Biochemist: The target is the PilT protein domain protein from Thiomicrospira, possibly one domain of a longer chain, and the binder is an 83-residue minibinder. Here are the two starting sequences.

Target: MSGNDRYLLDTNALIYLFEHGLVLPKSILFYSSISKIELLAYPSLDKADESNIRSVLALMQEIRLSYDVVE

Starting binder: SPFFSSRSFIRLLAELFVSFIENKDKDGARRVVETFREFLRKEENPSPEERRREEEILRRFESVFEEFKKDPNVTVSPEALLN

Computed backbone of the complex, before any changes:
């Protein structure tokens, strides 16, 4: 029962999470490769922000999008 | 930095830590503690008071993790870690 819910966080949810430390339901957290790219392309990130973002994303699960236009 | 206060980052780690404990995921919980340690090693110029607070919170994460290794039914709230 518990721990089976899955949440896919889009780019805006990730931004909000990182800005505010969002209270999360008990769940497995996913993000898409597109949302990772968009988040890391955010203007004015410094190296510490990028490192912190990558560290937290490594604690979650990435869904690699299979559409053929990601270059 | 527009994204992170140290407080917001540490709260996020607390939420993830509690989630891993509730899911009985020792590797996930361990990685949160390691991530917190690395954050403190890399943090630039915290005030001495903020540094002391952050180190106290890390000690709470570490203490809870040691208990979790002994007893997988341990419970903790993010508030108990942060306050």
């Amino acid at each position: 029962m518990s721990g089976n819910d899955r949440y896919l966080l889009d780019t805006n949810a990730l931004i909000y999470l990182f800005e505010h430390g969002l209270v999360l339901p008990k769940s497995i957290l996913f993000y898409s490769s597109i949302s990772k790219i968009e988040l890391l392309a955010y203007p004015s990130l410094d190296k510490a922000d990028e490192s912190n973002i990558r560290s937290v994303l490594a604690l979650m699960q990435e869904i690699r999008l299979s559409y053929d236009v990601v270059e | 930095s527009p994204f992170f206060s140290s407080r917001s980052f540490i709260r996020l780690l607390a939420e993830l830590f509690v989630s891993f404990i509730e899911n009985k995921d020792k590797d996930g919980a361990r990685r949160v503690v390691e991530t917190f340690r690395e954050f403190l090693r890399k943090e630039e110029n915290p005030s001495p008071e903020e540094r002391r607070r952050e180190e106290e919170i890390l000690r709470r994460f570490e203490s809870v993790f040691e208990e979790f290794k002994k007893d997988p039914n341990v419970t903790v709230s993010p508030e108990a870690l942060l306050n």

Biochemist: What does the site on the target look like?

Structural biologist: It is mostly greasy. Target helices offer I15, L17, F18, L39, V56 and L59, and nearby loops add L22, L24, Y42 and L45. Polar groups are scattered among them: E19, K26, D49, N52. The binder's first helix and the loop before it make most of the contacts. The structures and binding effects we discuss are all computed; plausible as they are, none has been measured.

Biochemist: The first variant combines F3H, E15K and L16A. In the template, the binder's F3 sits among the target's I15, L39, Y42, L45 and I53, while E15 touches V23 and L16 touches L59. Which direction does predicted binding move?

Structural biologist: Downward, by a large margin, so the template stays as it is. The model can't place this variant reliably, so there are no new contacts to read. Trimming L16 and making position 3 more polar both plausibly cost greasy contact, but three substitutions came together and none can be singled out.

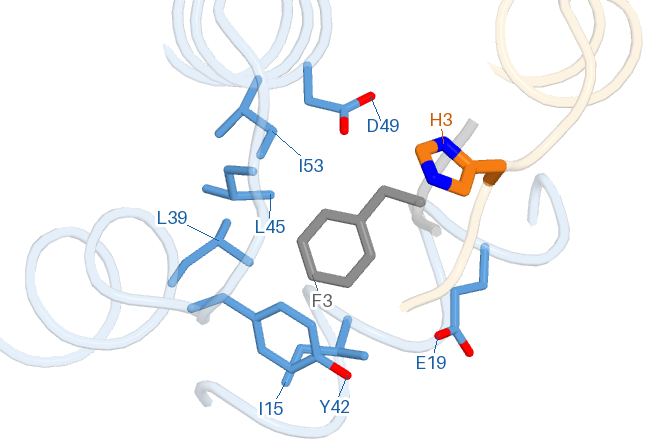
F3H laid onto the earlier design's pose, with the old side chain in gray, the new one in orange and the target's I15, E19, L39, Y42, L45, D49 and I53 in blue. Dashes in these pictures mark polar contacts in a single prediction; the discussion ignores those that don't recur across predictions.

Biochemist: Next, E15H with E22D. Both glutamates are on the binder's first helix, E15 against the target's V23 and E22 against K26. True or false: the pair strengthens predicted binding.

Structural biologist: False; it is essentially unchanged, and the template stands. H15 still meets V23 and D22 still meets K26. Aspartate keeps the negative charge facing a lysine, which may be why so little shifts.

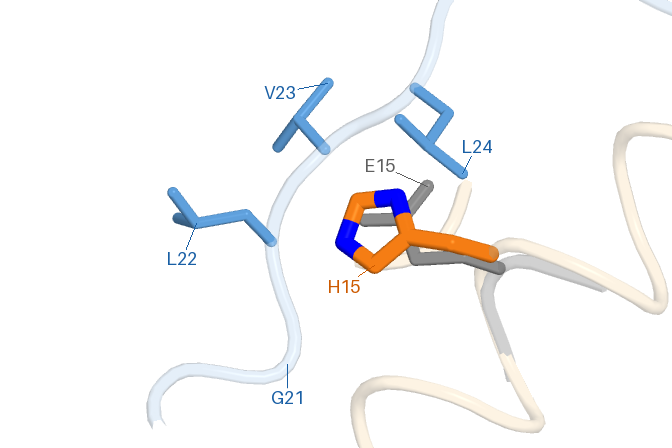
E15H beside the target's G21, L22, V23 and L24.

Biochemist: Now S19H, also on the first helix, where the serine only grazes the target's S27. Weaker or stronger, by prediction?

Structural biologist: Stronger, so H19 joins the template. The histidine lies against L24 and L29, and its side chain hydrogen-bonds to the backbone of P25 and S27. The binder's N23 also gains contacts with K26 and S27, though F3, E15 and L16 each lose one. A likely reason is that an aromatic ring with polar nitrogens can serve both the greasy and the polar parts of this spot.

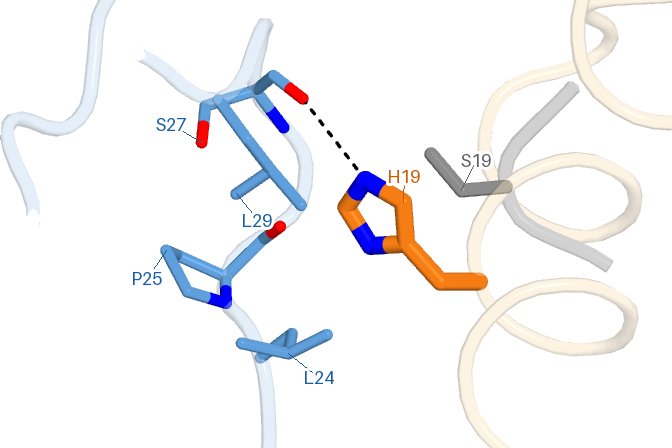
S19H beside the target's L24, P25, S27 and L29.

Biochemist: F3P alters the loop before the helix. F3 now contacts the target's Y42, L45 and I53. Where does predicted binding go?

Structural biologist: Down, so F3 stays. P3 leaves those three residues and rests against E19 instead. F4 picks up L45 and D49 but gives up N52. Proline is smaller and has no aromatic ring, so it probably fills the greasy patch less well.

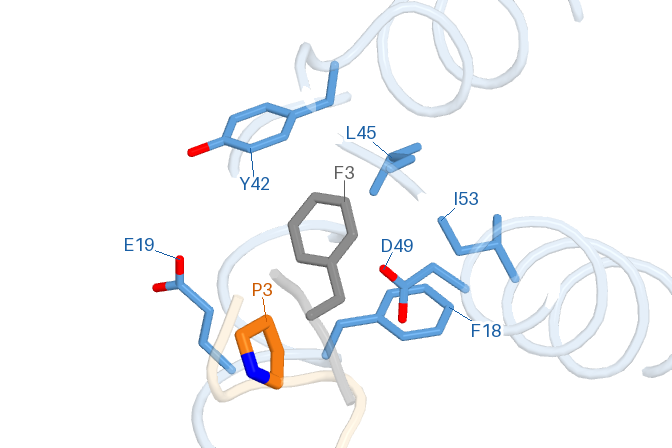
F3P beside the target's F18, E19, Y42, L45, D49 and I53.

Biochemist: Same position, same old contacts, but F3E. True or false: predicted binding improves?

Structural biologist: False; it gets weaker, and the template is kept. E3 makes only light contact with F18 and E19. Neighboring S1, P2 and F4 gain a contact each, without making up the difference. A negative charge suits neither a greasy patch nor a nearby target glutamate.

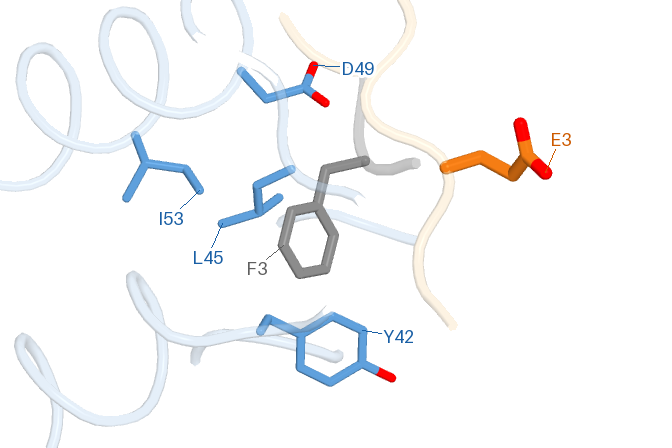
F3E beside the target's Y42, L45, D49 and I53.

Biochemist: L13F and L16Y come as a pair on the first helix. L13 lightly touches the target's L59; L16 brushes L24, L29, V56, L59 and M60. Is the variant predicted to be weaker or stronger?

Structural biologist: Much weaker, so both leucines stay. Y16 gains firmer contact with V23, L59 and M60, and F13 brushes V56 and L59. Meanwhile H19 loses L24 and its hydrogen bond to the backbone of P25. The added bulk may be disturbing the histidine's fit, though the pair can't be separated.

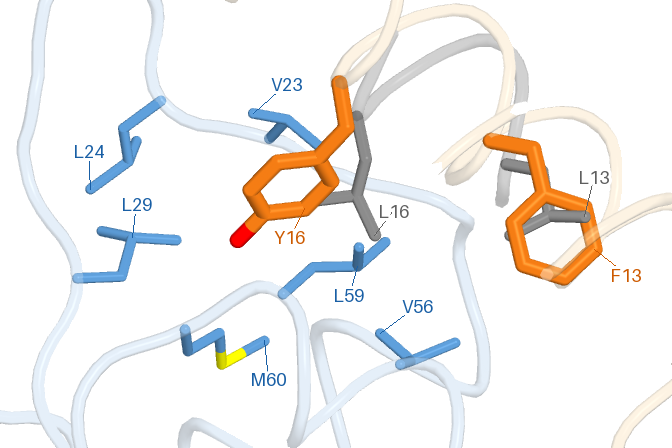
L16Y and L13F beside the target's V23, L24, L29, V56, L59 and M60.

Biochemist: Back to position 15 with E15S. In the current template the glutamate has no lasting contact with the target. Which way does the prediction move?

Structural biologist: Upward, and S15 is carried forward. The serine lightly touches G21, L22 and L24, and the binder's L16 now settles against L24. A small, uncharged side chain probably sits more easily beside this largely nonpolar stretch than a charged one.

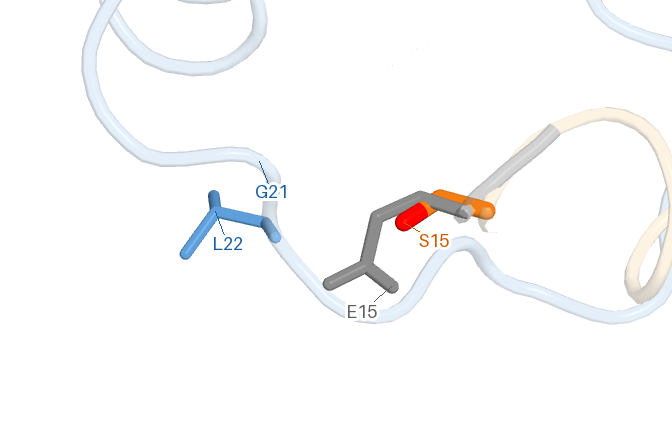
E15S beside the target's G21 and L22.

Biochemist: F3P again, on this newer template. F3 now reaches the target's I15, F18, Y42, L45 and I53. True or false: it strengthens predicted binding here?

Structural biologist: False; it weakens it, and F3 remains. P3 finds no lasting contact at all, S1 loses its hydrogen bond to D49, and F4 loses N52. The loss of a large aromatic surface is again the simplest explanation.

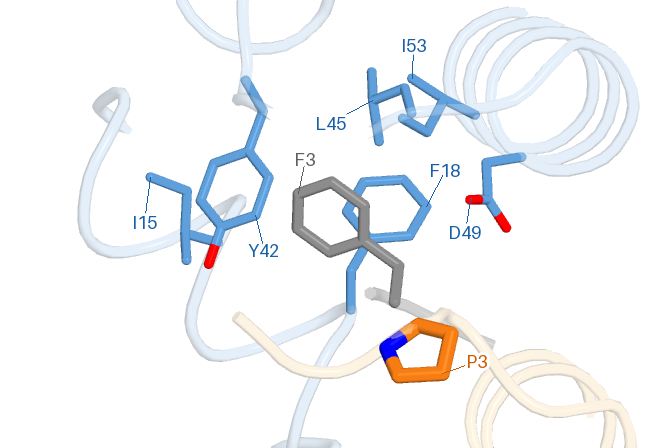
F3P beside the target's I15, F18, Y42, L45, D49 and I53.

Biochemist: The next variant has F3L, L13V and R31Y. F3 has the contacts you just listed, and L13 grazes L59. On the second helix, R31 lies against L59, with its side chain hydrogen-bonded to the backbone of A58. Is it stronger or weaker?

Structural biologist: Far weaker, by prediction, and the template is unchanged. There is no trustworthy pose, so the contacts can't explain the drop. Losing the arginine's hydrogen bond could matter, but so could either of the other substitutions.

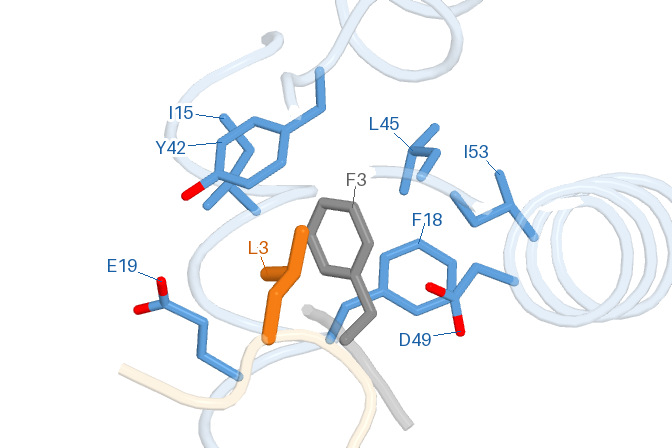
F3L beside the target's I15, F18, E19, Y42, L45, D49 and I53.

Biochemist: L12A comes with S63A. L12 on the first helix meets the target's L17, F18 and V56, whereas S63 on the third helix has no lasting contact. Which direction?

Structural biologist: Upward, by a large predicted margin, and both alanines enter the template. A12 still meets the same three residues, and A63 still meets none. Nearby, F4 gains Y42 and L45, while F3 trades L45 and I53 for E19. Less bulk at position 12 may let the helix sit better, but this pair alone doesn't prove which substitution helps.

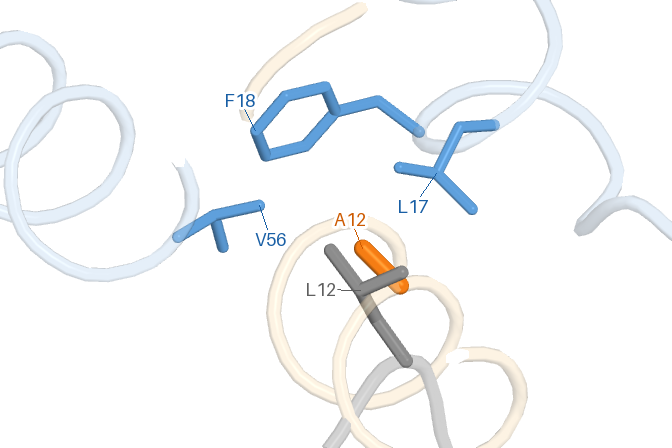
L12A beside the target's L17, F18 and V56.

Biochemist: H19S puts the original serine back. H19 touches L24 and L29, and its side chain hydrogen-bonds to the backbone of P25 and S27. True or false: predicted binding holds up?

Structural biologist: False; it falls sharply, so H19 stays. S19 keeps only L24, losing L29 and both hydrogen bonds. Serine is probably too small to do the histidine's two jobs.

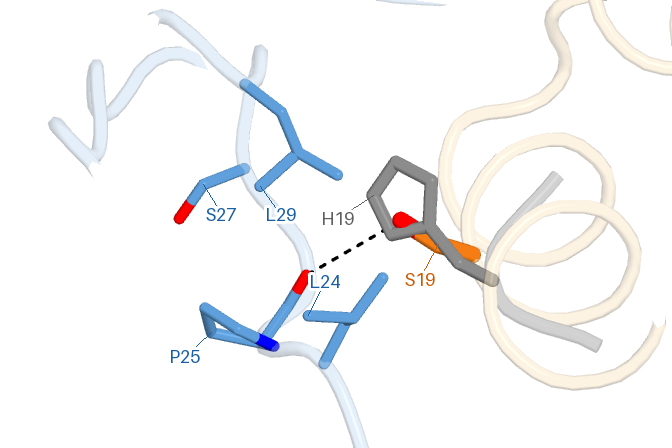
H19S beside the target's L24, P25, S27 and L29.

Biochemist: R11Y, on the first helix. R11 lies along the target's E19, H20 and G21, and its side chain hydrogen-bonds to the backbone of F18 and E19. Weaker or stronger?

Structural biologist: Neither; the prediction is about level, and R11 is retained. Y11 loses those hydrogen bonds but still covers E19 and H20. F9 shifts as well, gaining F18, D49 and I53 while losing S55 and V56. Tyrosine's aromatic surface may offset the lost polar contacts.

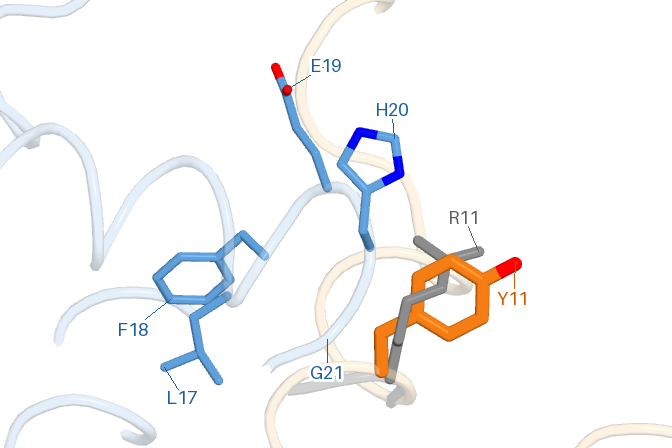
R11Y beside the target's L17, F18, E19, H20 and G21.

Biochemist: A12I restores bulk at position 12, where the alanine touches L17, F18 and V56. Where does predicted binding go?

Structural biologist: Sharply down, so A12 stays. I12 touches the same three residues, but S8 loses F18 and R11 loses its hydrogen bonds to the backbone of F18 and E19. The larger side chain probably crowds the helix, and as a single substitution this supports the idea that position 12 wants to be small.

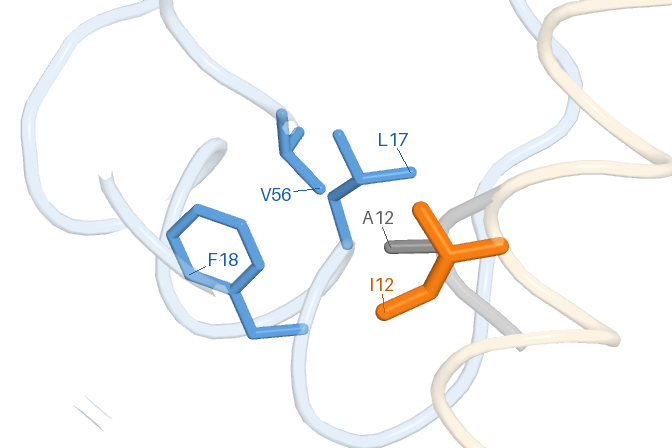
A12I beside the target's L17, F18 and V56.

Biochemist: F9L and A12D together. F9 contacts the target's N52, S55 and V56; A12 has the same contacts as before. True or false: this variant is predicted to bind better?

Structural biologist: False; it is far worse, and the template holds. L9 keeps only N52, and D12 keeps only F18. A charge facing L17, F18 and V56 is a poor match, and F9L also gives up aromatic surface, so the blame can't be divided.

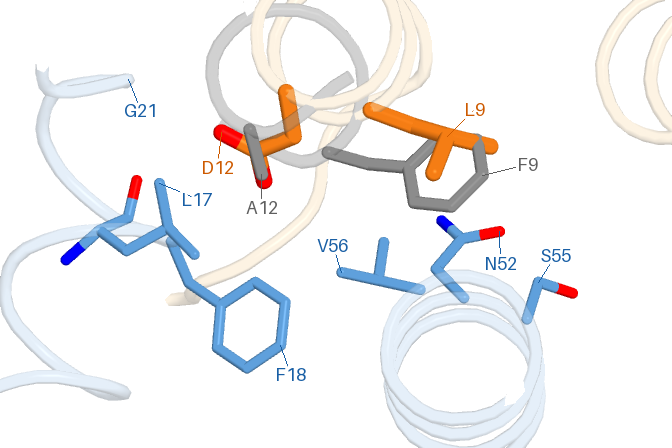
A12D and F9L beside the target's L17, F18, G21, N52, S55 and V56.

Biochemist: Now F3P, S8N and E22D together. In this template F3 touches E19 and Y42, S8 touches F18, and E22 grazes L24 and K26. Which direction?

Structural biologist: Upward, by prediction, and all three are carried forward. P3 and N8 keep their predecessors' contacts, and D22 still grazes K26. The backbone of F4 gains a hydrogen bond to N52, and F9 gains F18, though A12 loses V56 and F39 loses N52. F3 had already left L45 and I53, so proline perhaps has less to lose here, but no single substitution earns the credit.

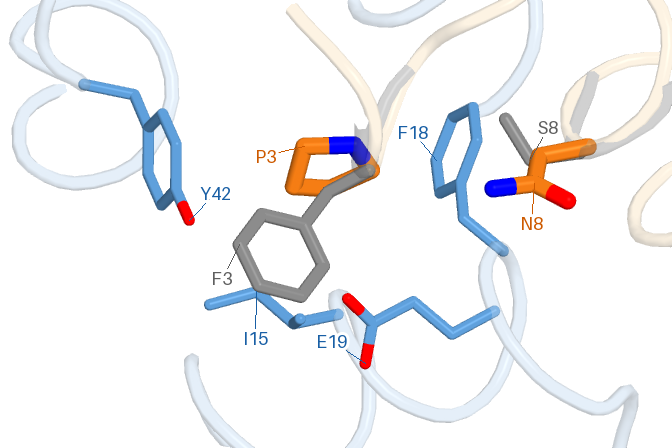
F3P and S8N beside the target's I15, F18, E19 and Y42.

Biochemist: Last, F4Y with L13Y. F4 is surrounded by the target's F18, L39, Y42, L45, D49 and I53, with its backbone hydrogen-bonded to N52. L13 grazes L59. Weaker or stronger?

Structural biologist: Weaker, by prediction, so the template stands. The Y4 side chain hydrogen-bonds to the backbone of L39, but the backbone bond to N52 goes, as does S1's to D49. Y13 gains V56 and L59. An added polar hydroxyl may suit F4's greasy surroundings poorly, though L13Y could share the blame.

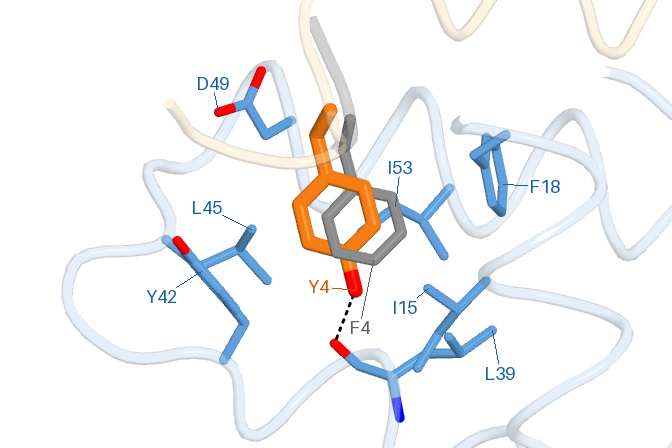
F4Y beside the target's I15, F18, L39, Y42, L45, D49 and I53.

Biochemist: So which design finishes best?

Structural biologist: The template with F3P, S8N, L12A, E15S, S19H, E22D and S63A, predicted to be far better than the start.

Final binder: SPPFSSRNFIRALASLFVHFIDNKDKDGARRVVETFREFLRKEENPSPEERRREEEILRRFEAVFEEFKKDPNVTVSPEALLN

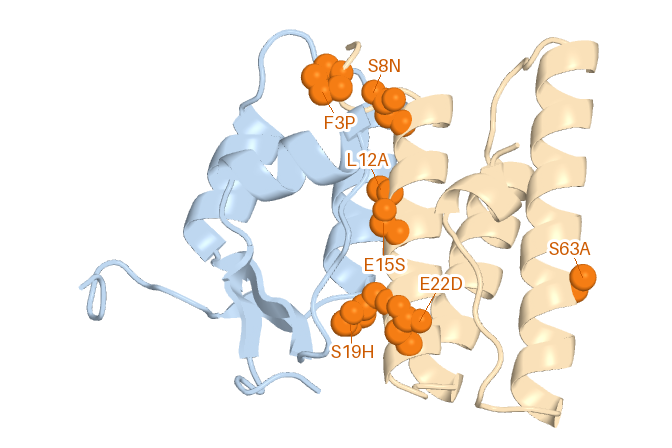
The whole final complex, target in pale blue and binder in pale orange, with side chains that differ from the start as orange spheres.

Biochemist: What does this target want from a binder?

Structural biologist: The predictions favor histidine at 19, the best-supported choice: gaining it helps and losing it hurts. Position 12 favors a small, nonpolar alanine; isoleucine alone is costly, and aspartate fails alongside F9L. Position 15 favors a small, neutral serine. At 4 and 9, phenylalanine fills greasy ground, though its replacements were only tried in pairs. Position 11 accepts arginine or tyrosine. Position 3 depends on context: proline hurts while phenylalanine reaches L45 and I53, yet is tolerated in the final combination, and glutamate is unfavorable. Leucines 13 and 16 are best left alone, with the caution that every change there came in company. Above all, avoid extra bulk at 12 and negative charge against the greasy patches.